# Designing a nanobody against nucleoside 2-deoxyribosyltransferase

Target, nucleoside 2-deoxyribosyltransferase: MKIYFSHPTFTFRTDTEEFCIKMIREKFNDIEKIFNPLKYGLKHDVRSFIHESDAVVGMAISEKFTFLVQNEMKEGKKWGADLYTIRVQNKEKIGEIEEGMPKEIQKLSKEESDKFTNELMKKNRESFWSLLLGKHGSRF

Starting nanobody, numbered sequentially along the chain: QVQLQESGGGLVQAGGSLRLSCVASGRISIYNLMVWFRQAPGKERKFVAAIFVGSTHYAESVKGRFTISRDNAKNTVHLQMNSLKPEDTAVYYCHSLSFSTGAQYWGKGTQVTVSS

Co-folded model of the target and the binder:
């Protein structure tokens, strides 16, 4: 079973990301591969990985799907993948893996996602840059 | 499709200054991450400076000497390079990333050569 983990780039290398990956490994049997965008950096077109996947697990943050995550989940569904959602309120409040894309979770527009990303960056500016660029600024 | 074009490279003596420009052919939002990278011959491409909205970040090797800025009205990002050193010699690349769409664009690069 191949699984694509769709989550915002500002969650890369967080304890939240690591915990979500652990939840995926515990939920699904016979995992051949988890496609995690972190391992491919920001330079790669991930559509081929999504198309190979039997399931797409999307991260919703504060009851919102970013424009990127919702589009990756829609792309996976279009190519026959089963959809799942992990609701993350904060690093101490992470829900169980749910089937589908729950209708009550807000689907952000492109502009709303840009503003949401900026608000999260303002909350922890140093962590934001460290996550994007890695330890030595060579992750691109 | 957006195209990025760098300019302002050239040959300069150590201690000199250059100003690089990166012009986008289409509209670039302030919410696009704009990055300068550089690549010396036979070496990996390395991060130099980035700007996101009003926030900037620099590689340690260029802090205090280089300044990234943007002019949103002109779809342009600049890299002011002061106190240039021979180790700054590289091809400089402009990069754009949309967090909301995942779209990425690269320029073709501009050569900067710092003579001792």
């Amino acid at each position: 079973m191949k699984i694509y983990f769709s989550h915002p780039t500002f969650t890369f290398r967080t304890d939240t990301e690591e915990f979500c990956i652990k939840m995926i490994r515990e939920k699904f049997n016979d995992i051949e591969k988890i496609f995690n965008p972190l391992k491919y950096g920001l330079k790669h077109d991930v559509r081929s990985f999504i198309h190979e996947s039997d399931a797409v697990v999307g991260m919703a943050i504060s009851e919102k799907f970013t424009f990127l995550v919702q589009n990756e989940m829609k792309e996976g569904k279009k190519w026959g993948a089963d959809l799942y959602t992990i609701r993350v309120q904060n690093k101490e409040k992470i829900g169980e893996i749910e089937e589908g894309m729950p209708k009550e979770i807000q689907k952000l527009s492109k502009e709303e996602s840009d503003k949401f990303t900026n608000e999260l960056m303002k909350k922890n500016r140093e962590s934001f840059w460290s996550l994007l660029l890695g330890k030595h600024g060579s992750r691109f | 499709q957006v195209q990025l074009q760098e300019s302002g490279g050239g040959l300069v003596q150590a201690g000199g200054s250059l100003r690089l420009s990166c012009v986008a052919s289409g509209r670039i939002s302030i919410y696009n991450l704009m990055v300068w990278f550089r690549q010396a011959p036979g070496k990996e491409r390395k991060f130099v400076a980035a700007i996101f909205v009003g926030s900037t970040h620099y590689a340690e090797s260029v802090k205090g000497r280089f300044t990234i800025s943007r002019d949103n009205a002109k779809n342009t990002v600049h890299l002011q390079m002061n106190s240039l050193k021979p180790e700054d010699t590289a091809v400089y690349y402009c990069h754009s990333l949309s967090f909301s769409t995942g779209a990425q664009y690269w320029g073709k690069g501009t050569q900067v050569t710092v003579s001792s």

All structures and outcomes here are a model's predictions, plausible but untested by experiment.

## Around the three binding loops

Step 1. What does the mutation S100A do in the nanobody's CDR3?

Result: The modelled interface improves, and Ala100 is kept. Like serine, it forms a backbone hydrogen bond with target Leu68 and packs against Lys110, but it gives up a hydrogen bond to Asp114. The contacts leave the gain unexplained.

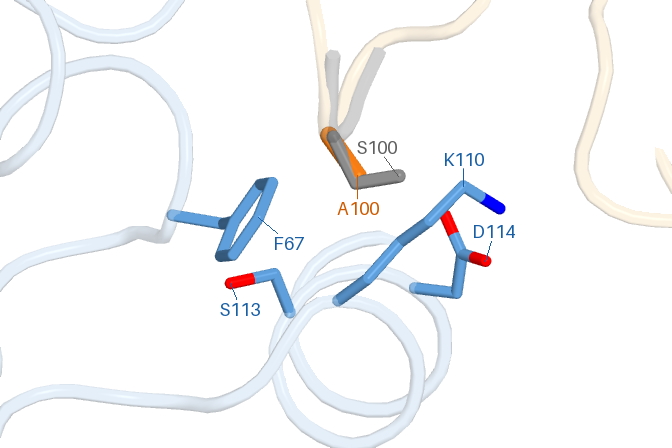
S100A beside target Lys110 and Asp114, with the old side chain gray, the new one orange and target residues blue. Each close-up shows one of several predicted models, with close polar atoms joined by dashes; a bond that most other predictions lack is treated as absent in the text.

Step 2. What if Y31G in CDR1 accompanies the reversal A100S?

Result: Predicted binding is far weaker, with no reliable pose. Tyr31 had rested against target Asp114, Lys115 and Asn118. Since the starting design tolerates Ser100, losing the tyrosine ring is probably the main cause.

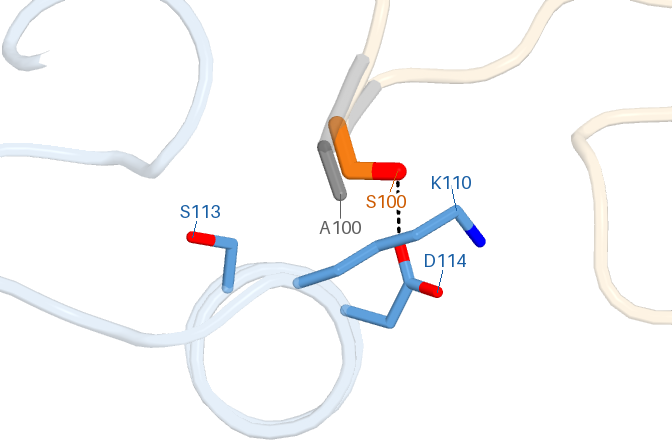
A100S near target Lys110, Ser113 and Asp114.

Step 3. Does T56K in CDR2 matter?

Result: The modelled interface is essentially unchanged, so Thr56 stays. Both threonine and lysine only graze target Trp129.

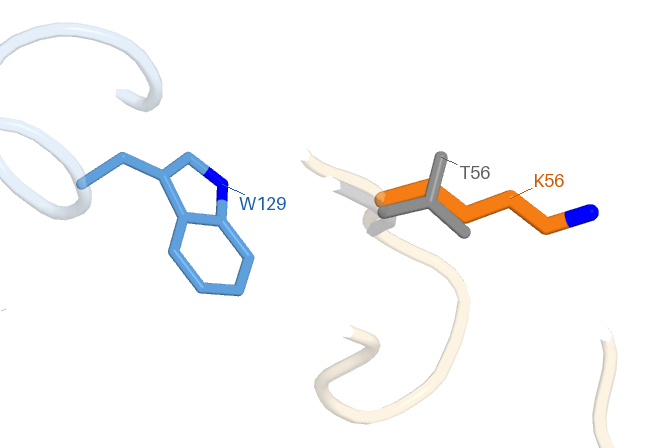
T56K near target Trp129.

Step 4. How do H95R and S98F fare together in CDR3?

Result: The modelled interface deteriorates. Arg95 packs against target Phe140 and Phe98 against Lys110 and Asp114, where their predecessors hardly made contact. However, the nanobody's Tyr31 loses target Asn118, so the added bulk may disturb existing packing.

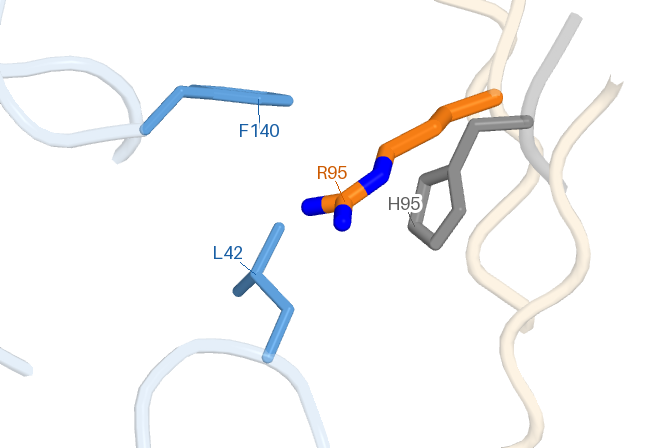
H95R with target Leu42 and Phe140.

## CDR2 and its CDR3 partners

Step 5. What comes of F52Y in CDR2 with L97Y in CDR3?

Result: Predicted binding is stronger, and both mutations join the best design so far. Tyr52 keeps most of phenylalanine's packing and adds a hydrogen bond to the backbone of target Asn118. Leu97 only brushed target Phe140, whereas Tyr97 packs against Leu42 and hydrogen-bonds to Thr9. Tyrosine offers both a ring and a polar tip, though either mutation could account for the gain.

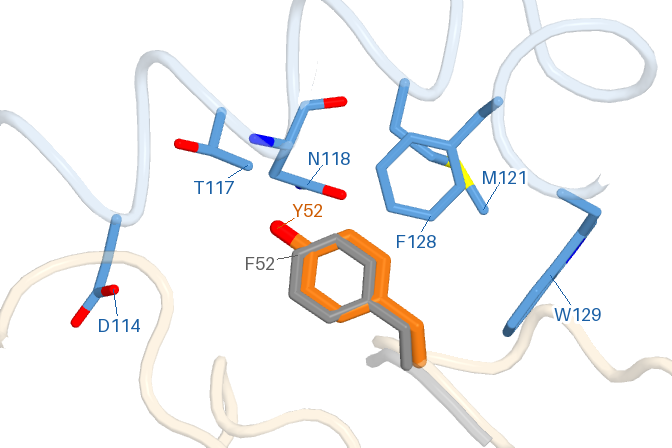
F52Y among target Asn118, Met121, Phe128 and Trp129.

Step 6. What happens with the two reversals Y52F and A100S?

Result: Predicted binding weakens. Phe52 loses the hydrogen bond to target Asn118, while Ser100 regains the one to Asp114. This fits step 1's preference for alanine, so the tyrosine hydroxyl's own value remains uncertain.

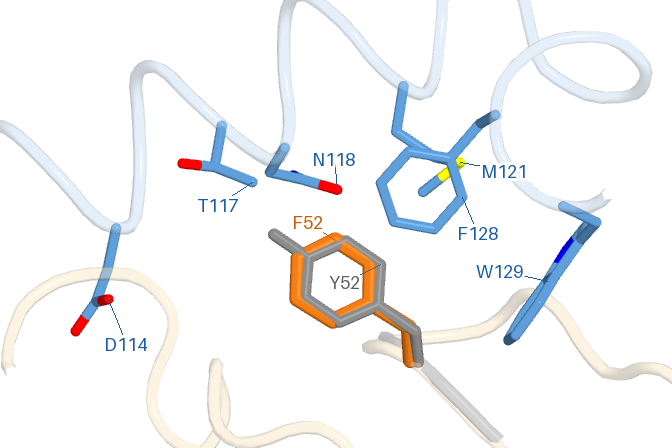
Y52F among target Thr117, Asn118 and Met121.

Step 7. How does CDR2 take G54D and H57F?

Result: The modelled interface improves, and both are carried forward. His57 lay against target Trp129 and Leu133; in a shifted pose, Phe57 meets Arg125, Phe128, Trp129 and Leu132. Asp54 just reaches target Lys122, where glycine had no steady contact. A nonpolar ring on this largely hydrophobic patch is the likelier contributor, but the pair is not separated.

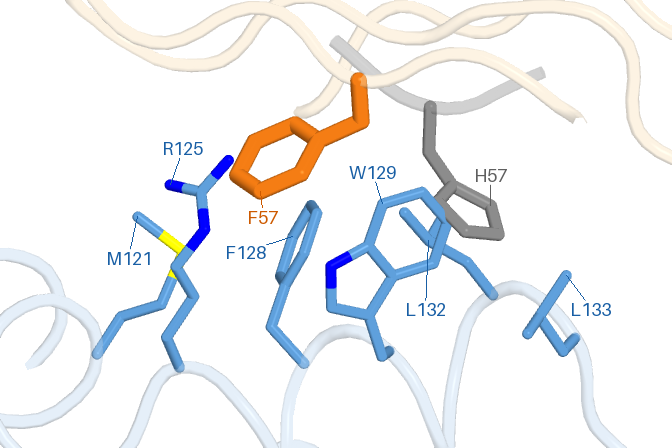
H57F with target Arg125, Phe128, Trp129 and Leu132.

Step 8. What is the effect of V53A in CDR2?

Result: Predicted binding is weaker. Valine packs against target Asn118, which the shorter alanine scarcely reaches, suggesting that even this small contact is useful.

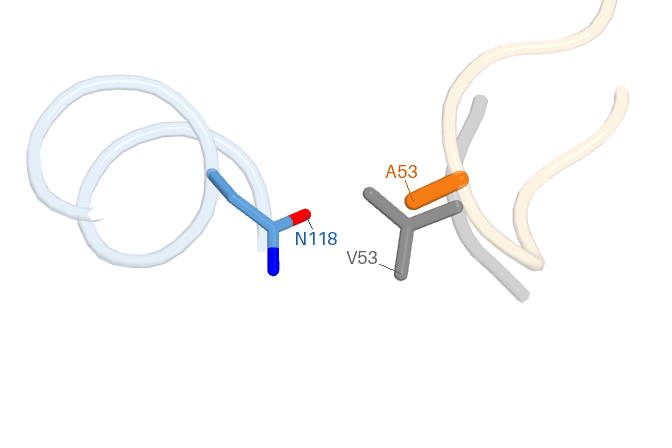
V53A beside target Asn118.

Step 9. What follows from Y52S and S55D in CDR2?

Result: The modelled interface deteriorates. Ser55 hardly touched target Arg125, whereas Asp55 forms a salt bridge with it. Ser52, however, touches Trp129 in place of tyrosine's contacts with target Asn118 and Met121. The charge pair may be too little compensation for the ring.

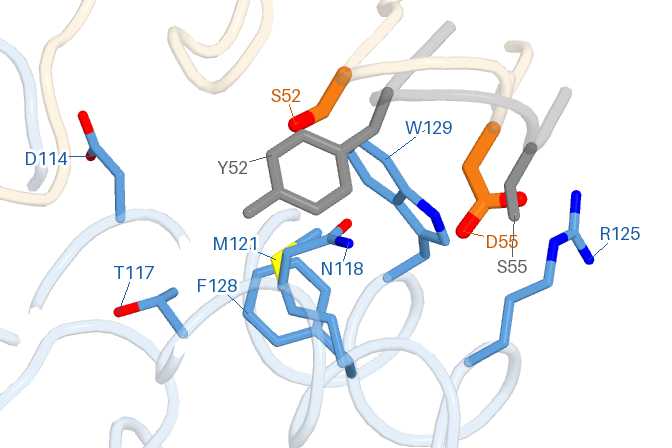
Y52S and S55D with target Asn118, Met121, Arg125 and Trp129.

Step 10. How do two tryptophans fare, D54W in CDR2 and H95W in CDR3?

Result: Predicted binding is much weaker. Trp54 finds no steady partner, and Trp95 packs against target Leu42 instead of histidine's Tyr40. The nanobody's Leu33 and Tyr97 also lose target Tyr40, so bulk at position 95 may disrupt packing on this loop.

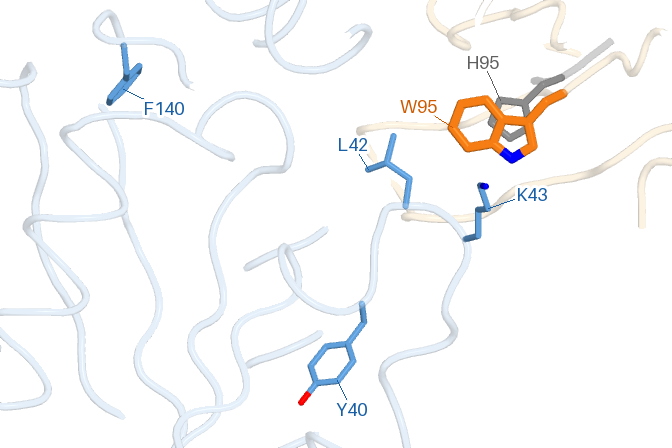
H95W with target Tyr40 and Leu42.

Step 11. What does F57V do in CDR2?

Result: The modelled interface deteriorates. The pose shifts, and valine touches target Trp129 and Leu133 while losing Arg125, Phe128 and Leu132. Valine is also hydrophobic, so this single mutation suggests that phenylalanine's size and shape matter.

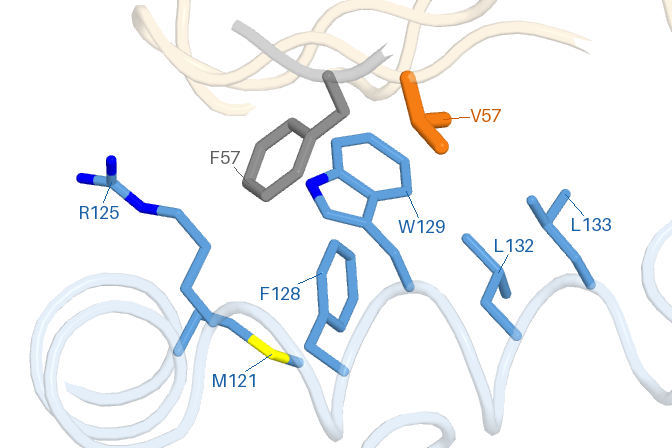
F57V with target Arg125, Phe128, Trp129 and Leu133.

Step 12. What about Y58H next door?

Result: Predicted binding weakens. Tyr58 only skims target Trp129, and histidine makes no steady contact. Yet the pose shifts, and framework Phe47 loses target Trp129 and Leu132, so Tyr58 may support the interface indirectly.

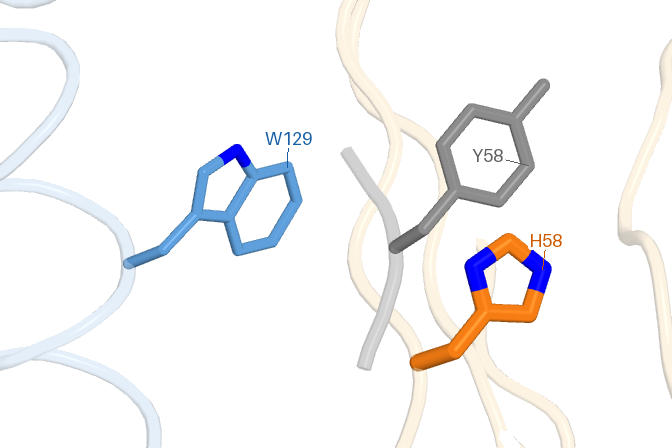
Y58H near target Trp129.

Step 13. How does S55Y affect CDR2?

Result: The modelled interface deteriorates. Tyrosine packs against target Lys122 and Arg125, going beyond serine's faint contact. Meanwhile, the nanobody's Val53, Phe47 and Leu33 lose target Asn118, Leu132 and Tyr40, respectively. The new contacts seem to come at the expense of better ones.

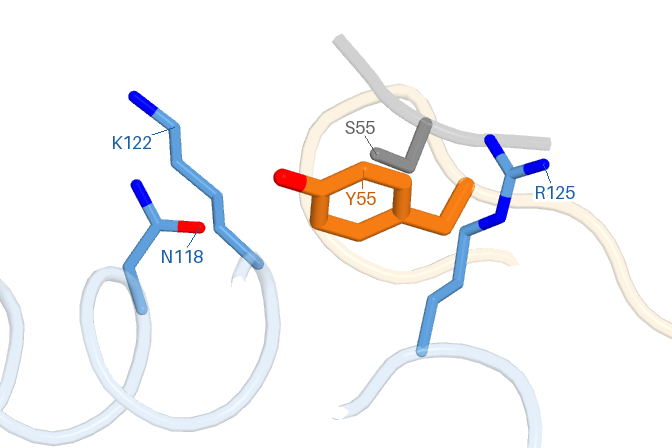
S55Y with target Asn118, Lys122 and Arg125.

## CDR1 and the aromatic contacts

Step 14. What do Y31F in CDR1 and Y97L in CDR3 do together?

Result: Predicted binding is weaker. Phe31 keeps all of tyrosine's partners, but Leu97 loses both the hydrogen bond to target Thr9 and the packing against Thr9 and Tyr40. That makes position 97 the likelier cause.

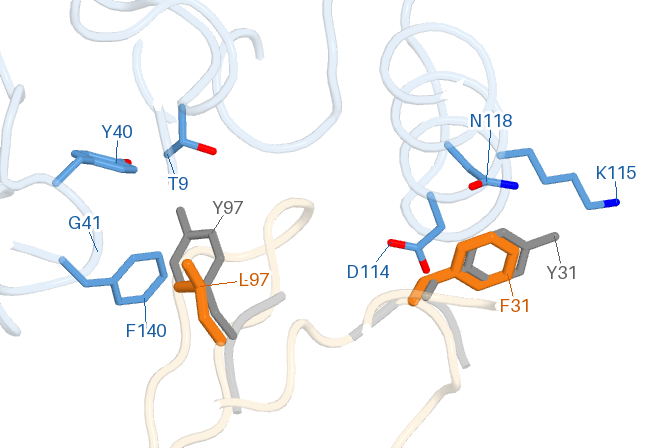
Y31F and Y97L with target Thr9, Tyr40, Asp114, Lys115 and Asn118.

Step 15. What happens with L33R in CDR1 and D54V in CDR2?

Result: The modelled interface deteriorates sharply, leaving no trustworthy pose. Leu33 sat among target Tyr40, Phe128 and Leu132, while Asp54 was peripheral. A charge in that hydrophobic cluster is the probable problem, though valine may contribute.

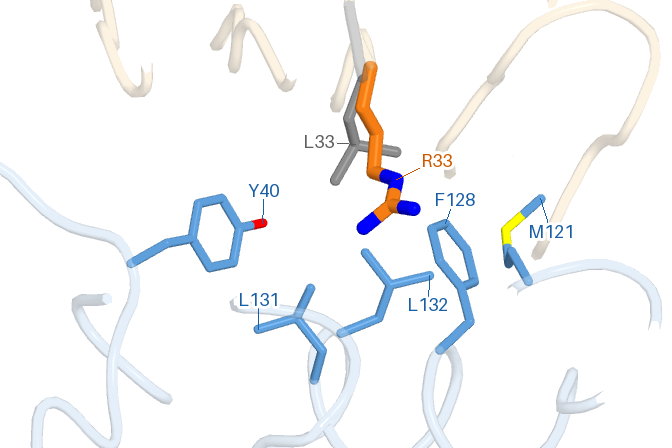
L33R, laid onto the earlier design's pose, with target Tyr40, Phe128 and Leu132.

Step 16. How do F57Q in CDR2 and F99Y in CDR3 fare?

Result: Predicted binding is far weaker. Gln57 loses target Arg125, Phe128 and Leu132, as valine did. Tyr99 keeps target Thr9, Thr117 and Phe128 but loses Leu131. Both mutations add polarity to largely nonpolar surroundings, and either could be costly.

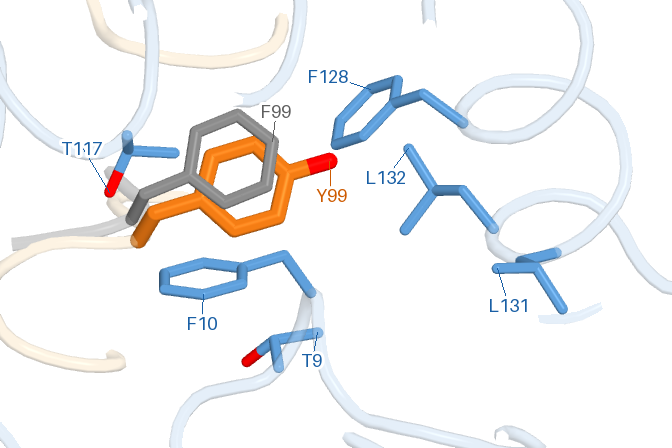
F99Y with target Thr9, Thr117, Phe128 and Leu131.

Step 17. What comes of Y52T in CDR2 with Y97F in CDR3?

Result: The modelled interface deteriorates greatly, and the nanobody adopts a different pose. Thr52 now touches target Thr9, and Phe97 touches Arg13. The tyrosines' hydrogen bonds to target Asn118 and Thr9 are gone, suggesting that one or both tyrosines help set the orientation.

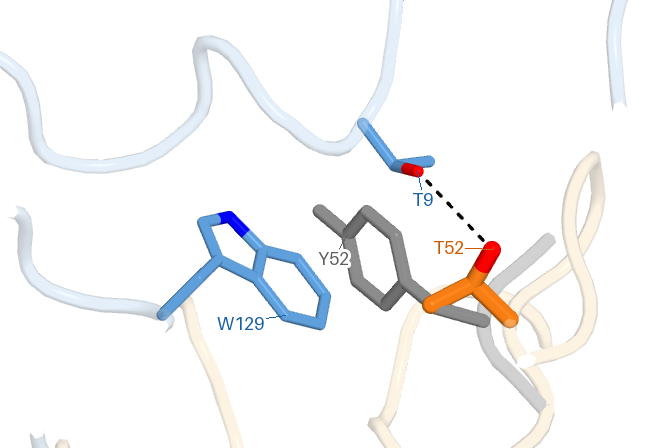
Y52T with target Thr9 and Trp129, the old binder laid onto the new pose.

## What this target wants from a binder

The best design overall comes from step 7 and carries F52Y, G54D, H57F, L97Y and S100A. Its interface is confidently modelled, and its predicted binding is far stronger than the starting design's.

Final sequence: QVQLQESGGGLVQAGGSLRLSCVASGRISIYNLMVWFRQAPGKERKFVAAIYVDSTFYAESVKGRFTISRDNAKNTVHLQMNSLKPEDTAVYYCHSYSFATGAQYWGKGTQVTVSS

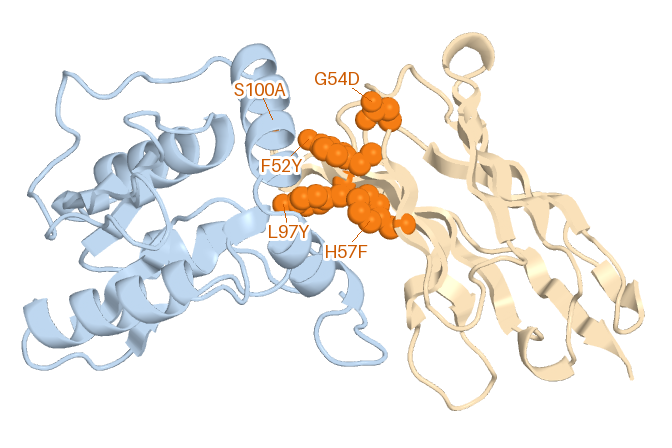
The final complex, with the target pale blue, the nanobody pale orange and side chains that differ from the start as orange spheres.

The predictions favor nonpolar side chains on the target's helical patch around Phe128, Trp129, Leu131 and Leu132, supplied by the nanobody's Leu33, Phe47, Phe57 and Phe99. Around target Asn118, they favor aromatic rings at nanobody positions 31 and 52 and valine at 53. Tyr52 and Tyr97 combine packing with hydrogen bonds to target Asn118 and Thr9. Alanine is preferred to serine at nanobody position 100, where the backbone bonds to target Leu68, and Tyr58 is worth keeping despite little direct contact.

The predictions disfavor shrinking nanobody residues 53 or 57 and enlarging 55 to tyrosine. On the less certain evidence of paired mutations, they also disfavor removing the rings at 31, 52 or 97, placing charge at 33, adding polarity at 57 or 99, and adding bulk at 95 or 98. Extra contacts are no guarantee of a better modelled interface, especially when established ones are lost.